How can a helical binder cover exposed aromatic and aliphatic side chains without stranding the charges and backbone polar groups between them? Burying nonpolar surface is generally rewarding, but a polar group stripped of water needs a new partner. That is the problem posed by the strands, loops and short helical stretches of this site on an archaeal DUF424 domain-containing protein.

Target sequence: MHGLRRQVPHKNMIFSKTHKSGNELLLSACDSSLIGSKLTNGEGGVIEVSENFYGNTETTPEQLLILIRSATIVNLLGQETIKAAAENKICTPENIITIQGVPHAQIFRIF

Starting 87-residue minibinder: MSAEELYNLLITQIYIAKGGGDEQIWESFLQKLEEAKSSPEKLKSVVRKLLLTIDAYKGQVSEEYNEQFEKLKKAAEEFLKALEEAQ

A model of the two together, with the target as the first chain:
């Protein structure tokens, strides 16, 4: 973790949040640079990428993998977040769609 | 309503949510519900995940969609209740 003191190299990190209800555990994670963005699917719908859903906790790729392992559903948004998950075989190309050039995946871990 | 009618209502509400944005989330649930439709235990699992996702997504959508999300949540809750009562 290179922290906020570095001038340039870490302008885009992974944020994550765990949501729980009963035995269900949703991990949501996204590239930090996407927080506050508005994404549209081309049908007029607008999605604000918010801290309420994706969190504001800096998460390393290693930490992300640990969190994903305990989750029963996973929501990933952004190139760095998807790269971290794909490098650890969490998602495959079939799981990934693109919204305004931003890769997005939702994965059901326990059915 | 019957369980079949509640299922169809839920599917309708998910389609409406899909049209409002973040298509991947809602399409994933449509696919999983279809895969699970002959297994009450799998259906309950998918609907519980859907309810968690709906609750977690509060604040992700503009205020104009609040009523839509409440209808979706209610449809999911009623379908889950019907599945649990059939046990």
């Amino acid at each position: 973790m290179h922290g906020l003191r570095r001038q340039v190299p870490h302008k885009n990190m992974i944020f994550s949040k765990t949501h729980k209800s009963g035995n269900e555990l949703l991990l949501s994670a996204c590239d930090s640079s996407l927080i506050g963005s508005k994404l549209t699917n081309g049908e007029g719908g607008v999605i604000e990428v918010s801290e309420n859903f994706y969190g504001n906790t800096e998460t390393t790729p290693e930490q992300l993998l640990i969190l994903i392992r305990s989750a029963t559903i996973v929501n990933l948004l952004g190139q760095e977040t998807i790269k971290a998950a794909a490098e650890n075989k969490i998602c495959t190309p079939e799981n990934i769609i693109t919204i305004q050039g931003v890769p997005h995946a939702q994965i059901f871990r326990i059915f | 309503m019957s369980a079949e009618e509640l299922y169809n209502l839920l599917i309708t509400q998910i389609y409406i949510a899909k049209g409002g944005g973040d298509e991947q989330i809602w399409e994933s649930f449509l696919q999983k519900l279809e895969e699970a439709k002959s297994s009450p235990e799998k259906l309950k699992s998918v609907v519980r995940k859907l309810l968690l996702t709906i609750d977690a997504y509060k604040g992700q959508v503009s205020e104009e969609y609040n009523e839509q999300f409440e209808k979706l949540k209610k449809a999911a809750e009623e379908f889950l209740k019907a599945l649990e009562e059939a046990q």

The structures and outcomes all come from calculation, not from an assay. Each mutant is built on and compared with the template, the leading design at that point. All substitutions are in the binder.

What does Gly21Asp + Ser28Tyr do, in the loop after helix 1 and in helix 2?

Prediction: The pair is strongly disfavored by the calculation. Asp21 and Tyr28 hydrogen-bond to the backbone of target Val46 and Arg109, respectively, and position 28 still touches target Phe108. However, the binder shifts, losing the bonds from its Gln24 to target Asn95 and its Ile25 to target Gln106. The new bonds may come at the cost of the overall fit.

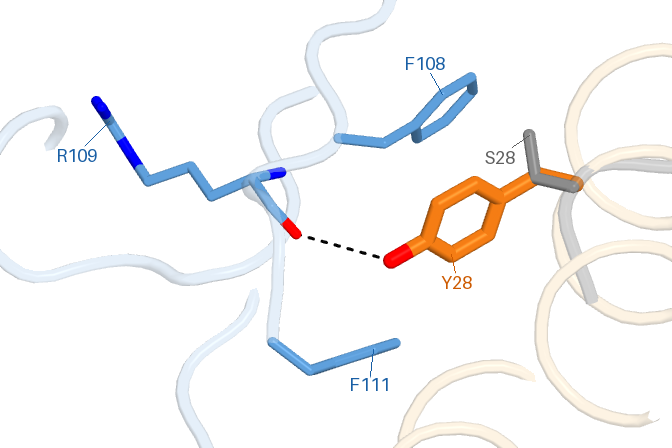
Ser28Tyr near target Phe108, Arg109 and Phe111, with the old binder laid onto the new pose; the old side chain is gray, the new one orange and target residues blue. Throughout, dashed lines are the polar contacts of just the one model drawn; the text follows the consensus of the predictions, so the two can differ.

How does Gly19Lys, in helix 1, compare?

Prediction: Predicted affinity increases, and this mutant becomes the template. Like the glycine, Lys19 only grazes target Asn41, Glu43 and Gly45. Elsewhere, binder Gly21 gains a hydrogen bond to target Asn41, and binder Lys49 one to the backbone of target Phe111. A steadier helix or distant attraction to target Glu43 could contribute, though no salt bridge appears.

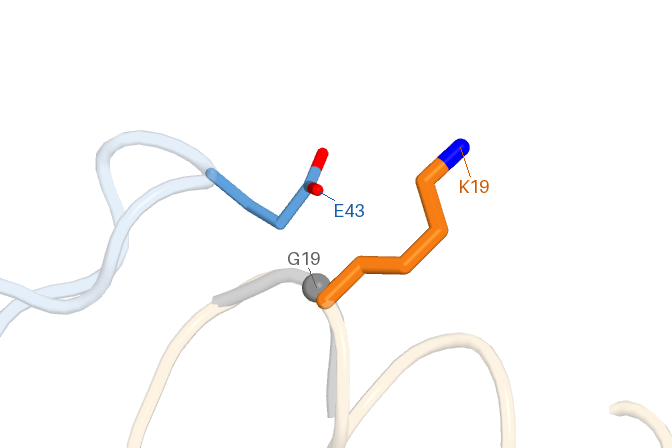
Gly19Lys beside target Glu43.

What follows from Gly21Ser + Ile25Val, in the loop and helix 2?

Prediction: The pair is predicted to be tolerated, with no gain, so the template stays. Ser21 gives up the bond to target Asn41 and merely brushes target Gly45. Val25 preserves both the packing and the backbone hydrogen bond with target Gln106, suggesting that a slightly shorter branched side chain can serve here.

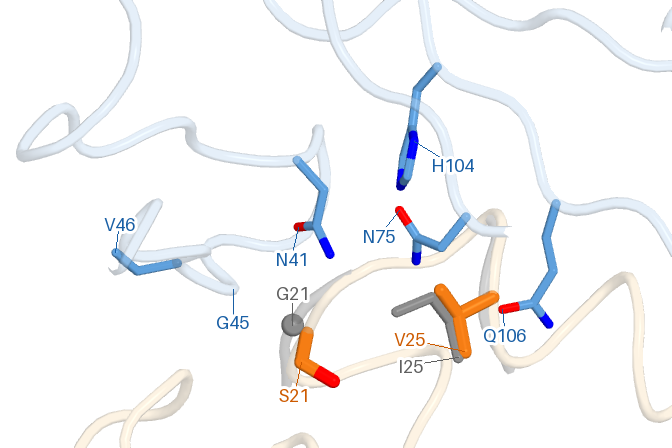
Gly21Ser + Ile25Val among target Asn41, Gly45, Val46, Asn75, His104 and Gln106.

What is the effect of Gly20Val + Tyr57Ser, in helices 1 and 3?

Prediction: This mutant scores above the template and replaces it. Position 20 remains at the fringe of target Gly45 and Val46, Ser57 touches target Phe53 as the tyrosine did, and binder Ser28 now rests against target Gln106. These small differences do not explain the gain, and neither substitution can be credited alone.

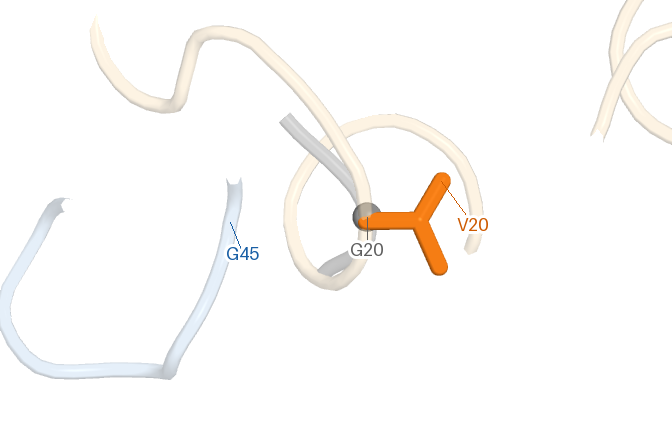
Gly20Val beside target Gly45.

How does the binder respond to Glu35Phe + Lys49Val, in helices 2 and 3?

Prediction: The predicted effect is neutral, and neither substitution is kept. Phe35 meets target Phe111, as the glutamate did. Val49 still touches target Glu24, Thr72 and Ile73, but loses Phe108, the salt bridge to Glu24 and the backbone bonds to Ile110 and Phe111. Binder Lys32 takes over those backbone bonds, which may compensate.

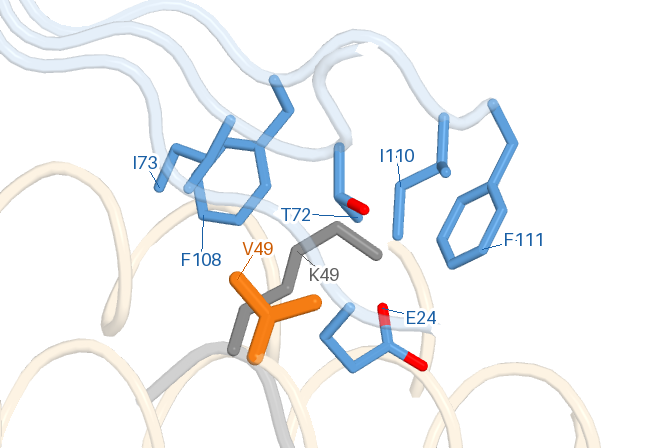
Lys49Val with target Glu24, Thr72, Ile73, Phe108, Ile110 and Phe111.

What about Ser45His, in helix 3?

Prediction: Predicted affinity is essentially unchanged, leaving the template in place. Serine hydrogen-bonds to the backbone of target Phe111, whereas histidine lies against that residue. One modest interaction seems to substitute for another.

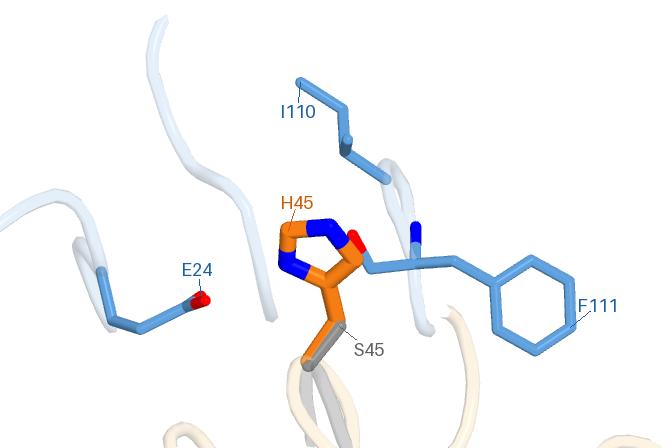
Ser45His near target Glu24, Ile110 and Phe111.

What happens with Ile25Tyr + Leu52Trp, in helices 2 and 3?

Prediction: The pair scores far below the template and is dropped. The calculation cannot place this binder reliably, so its contacts are unknown. In the template, Ile25 meets target Gln106, while Leu52 nestles among target His19, Lys20, Ser21, Glu24, Leu25 and Leu26. Either large ring might overfill its space.

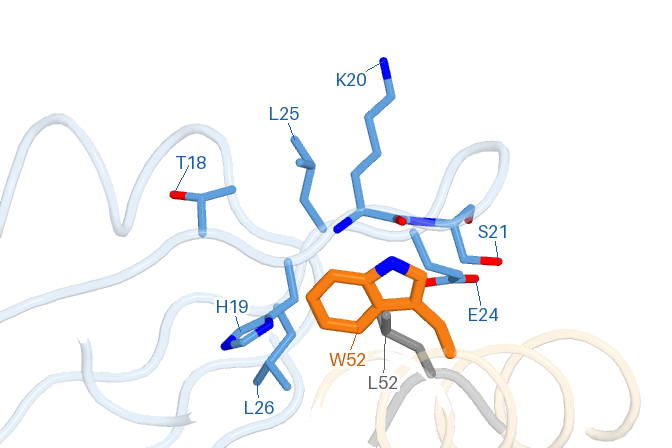
Leu52Trp laid onto the earlier design's pose, with target Thr18, His19, Lys20, Ser21, Glu24, Leu25 and Leu26.

Where does Lys18Asn + Lys49Trp, in helices 1 and 3, stand?

Prediction: It is predicted to be severely damaging and is discarded. Asn18 loses a faint contact with target Asn41. Trp49 hydrogen-bonds to target Glu24 and touches Ile73, Phe108 and Ile110, but lacks the lysine's salt bridge and backbone bonds. The Val49 mutant lacked those without penalty, so the ring's bulk or the change at position 18 is a likelier cause.

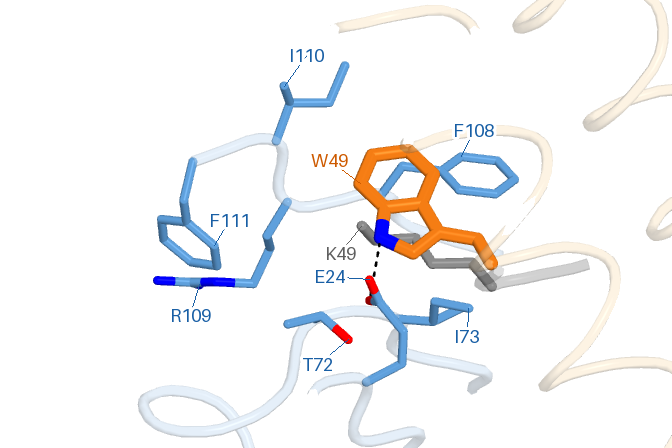
Lys49Trp with target Glu24, Thr72, Ile73, Phe108, Arg109, Ile110 and Phe111.

What does Ala56Met, in helix 3, bring?

Prediction: Predicted affinity decreases, so alanine stays. Methionine keeps the contacts with target His19 and Phe53 and reaches Leu26 as well. Yet binder Leu52 loses touch with target Lys20, and binder Gln60 no longer leans against target Ser50. The longer side chain may wedge the helix away from a close fit.

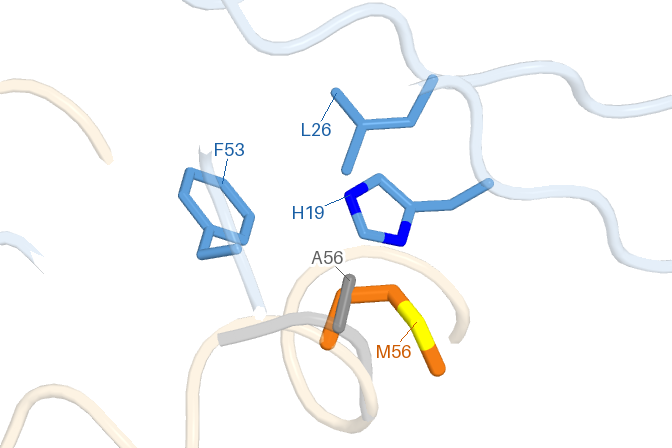
Ala56Met with target His19, Leu26 and Phe53.

How does Ile25Val + Lys42Glu, in helices 2 and 3, fare?

Prediction: The calculation disfavors the pair, and the template stands. Val25 again holds target Gln106, but Glu42 abandons the lysine's contact with target Phe111. Binder Gln24 also loses its bond to the backbone of target His104. Because Val25 was tolerated in an earlier pairing, suspicion falls on the charge reversal, though it is not tested alone.

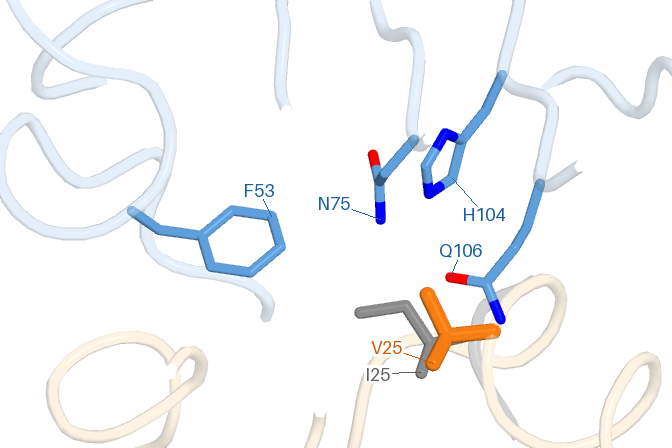
Ile25Val with target Phe53, Asn75, His104 and Gln106.

What is the result of Ser28Val, in helix 2?

Prediction: The predicted effect is negative, and serine is retained. Ser28 touches and hydrogen-bonds to target Gln106, whereas valine has no hydroxyl and contacts target Phe108 instead. Contacts gained elsewhere do not make up the difference. Together with the Tyr28 mutant, this suggests that the position suits a small polar side chain.

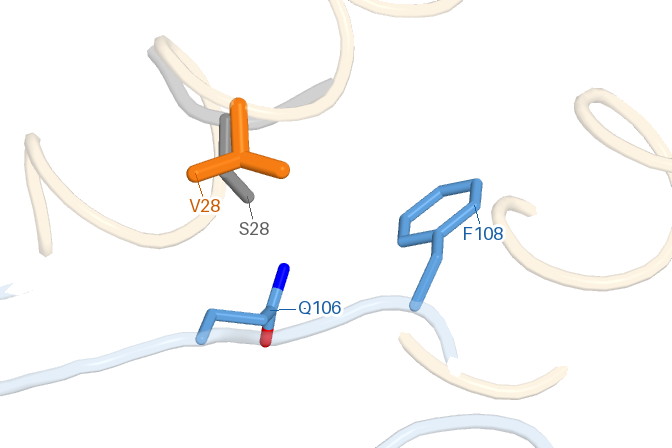
Ser28Val with target Gln106 and Phe108.

What does Lys49Leu do in helix 3?

Prediction: It is predicted to be tolerated but no better, so lysine remains. Leucine lies against target Glu24, Thr72, Ile73, Phe108 and Ile110 without any salt bridge, while binder Lys32 picks up a bond to the backbone of target Phe111. This single substitution suggests that aliphatic packing can stand in for the charge.

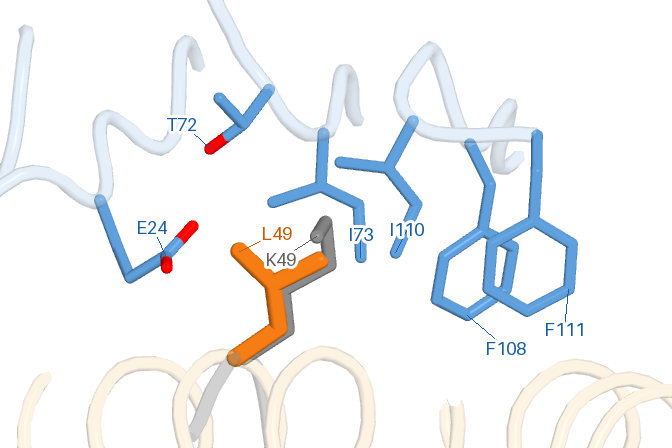
Lys49Leu with target Glu24, Thr72, Ile73, Phe108, Ile110 and Phe111.

How does Gly59Asp + Ser62Leu, in helix 3 and the following loop, compare?

Prediction: The pair is predicted to be advantageous and forms the new template. Gly59 only skimmed target Glu48, and Ser62 had no consistent partner. Now Asp59 hydrogen-bonds to target Asn52, and Leu62 covers target Val46 and Glu48. Binder Lys19 and Val20 also form backbone-to-backbone bonds with target Gly45 and Val46, and binder Glu23 replaces Gly21 in bonding to target Asn41. The two substitutions plausibly secure this edge of the site, though their shares are unknown.

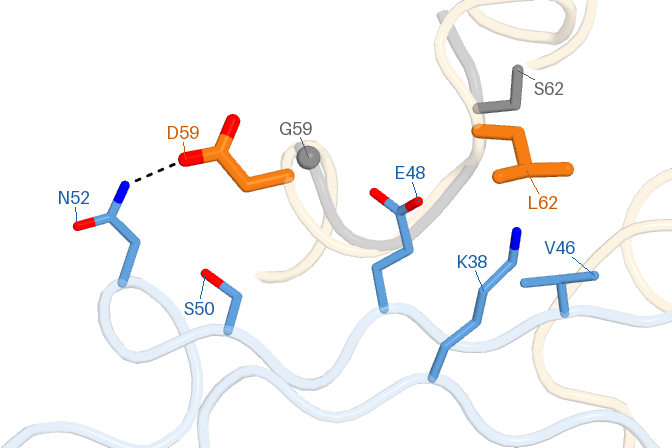
Gly59Asp + Ser62Leu with target Lys38, Val46, Glu48, Ser50 and Asn52.

What comes of Ala56Leu + Gln60Met, both in helix 3?

Prediction: This mutant scores below the template and is set aside. Leu56 touches target His19 and Phe53 as alanine did, but binder Leu52 loses target His19 and Lys20, echoing Ala56Met. Met60 keeps the backbone bond to target Glu48 and most of the packing, but loses the glutamine's bond to the backbone of target Ser50. Crowding and the missing amide could both matter.

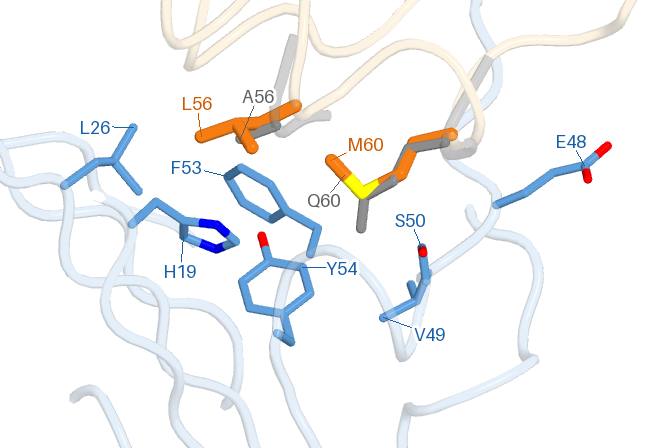
Ala56Leu + Gln60Met with target His19, Leu26, Glu48, Val49, Ser50, Phe53 and Tyr54.

What is expected of Val20Ile + Ala56Glu, in helices 1 and 3?

Prediction: Predicted affinity decreases, and the template is unchanged. Ile20 preserves the backbone bond to target Val46, and Glu56 adds a hydrogen bond to target His19. Farther off, binder Glu35 and Ala36 lose target Phe111. Although the pair is not separated, the result again fits a shortage of room at position 56.

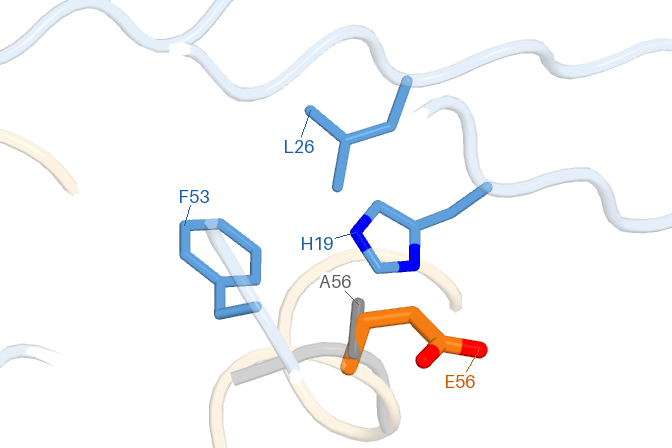
Ala56Glu with target His19, Leu26 and Phe53.

What happens when helix 2 carries Glu23Pro + Phe29Asp?

Prediction: The predicted effect is strongly negative, and neither substitution is adopted. Pro23 touches target Asn41 but loses the hydrogen bond to it and the contact with target Ile97. Phe29 covered target Ile73 and Phe108, whereas Asp29 scarcely reaches Phe108. A carboxylate is probably a poor match for that nonpolar patch, and proline may also alter the start of the helix.

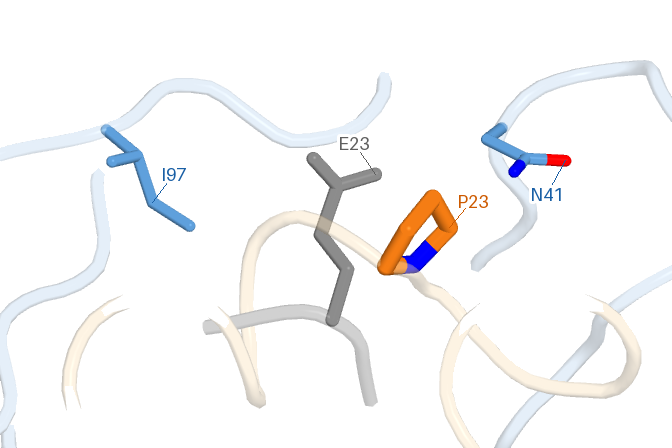
Glu23Pro with target Asn41 and Ile97.

How does Arg48Glu + Leu52Thr, in helix 3, perform?

Prediction: The pair is disfavored by the calculation and is not kept. Arg48 lay against target Glu24, and Glu48 puts a like charge there. Thr52 touches target Ser21, Glu24 and Ile73 but loses His19, Lys20, Leu25 and Leu26. Repulsion and an underfilled hollow are both plausible costs.

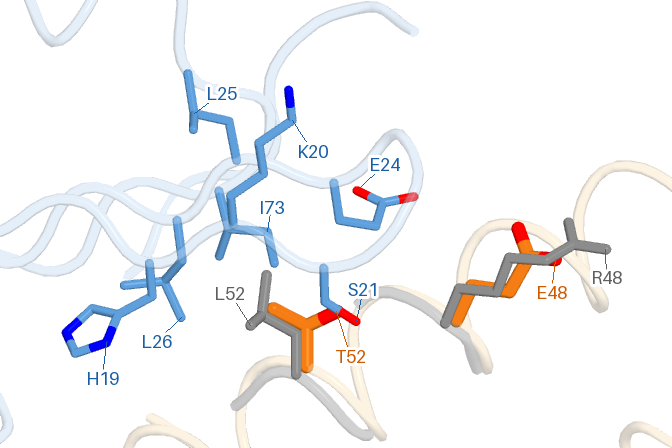
Arg48Glu + Leu52Thr with target His19, Lys20, Ser21, Glu24, Leu25, Leu26 and Ile73.

The best design overall carries Gly19Lys + Gly20Val + Tyr57Ser + Gly59Asp + Ser62Leu. It scores far above the starting design, with a confidently predicted interface.

Final sequence: MSAEELYNLLITQIYIAKKVGDEQIWESFLQKLEEAKSSPEKLKSVVRKLLLTIDASKDQVLEEYNEQFEKLKKAAEEFLKALEEAQ

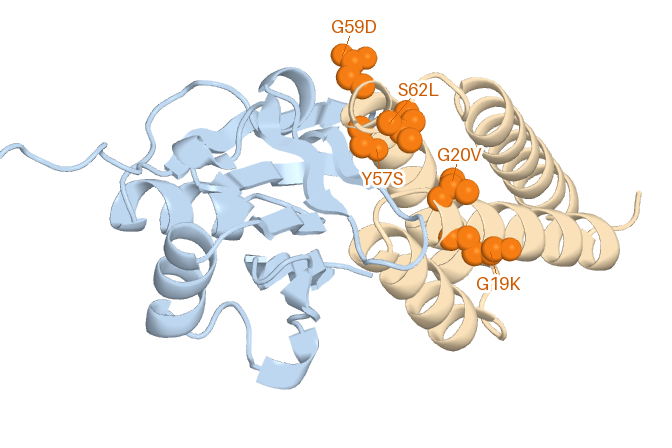
The final complex, with the target pale blue, the binder pale orange and side chains that differ from the start as orange spheres.

The predictions favor a binder with closely fitted nonpolar side chains: Phe29 over target Ile73 and Phe108, Leu52 along the target strand from His19 to Leu26, a small Ala56 against target His19 and Phe53, and isoleucine or perhaps valine at 25. Binder position 49 accepts lysine or a moderate aliphatic side chain. Polar anchors complete the interface, with binder Gln24 bonding to target Asn95 and His104, binder Ser28 to target Gln106, and binder Gln60 to target Glu48 and Ser50. At the rim, the calculation favors Lys19, Val20 together with Ser57, and Asp59 together with Leu62.

The predictions argue against enlarging binder positions 28 and 56. With less certainty, because the evidence comes from pairs, they also discourage large rings at 25, 49 and 52, a short polar residue at 52, proline at 23, and acids at 29, 42 and 48.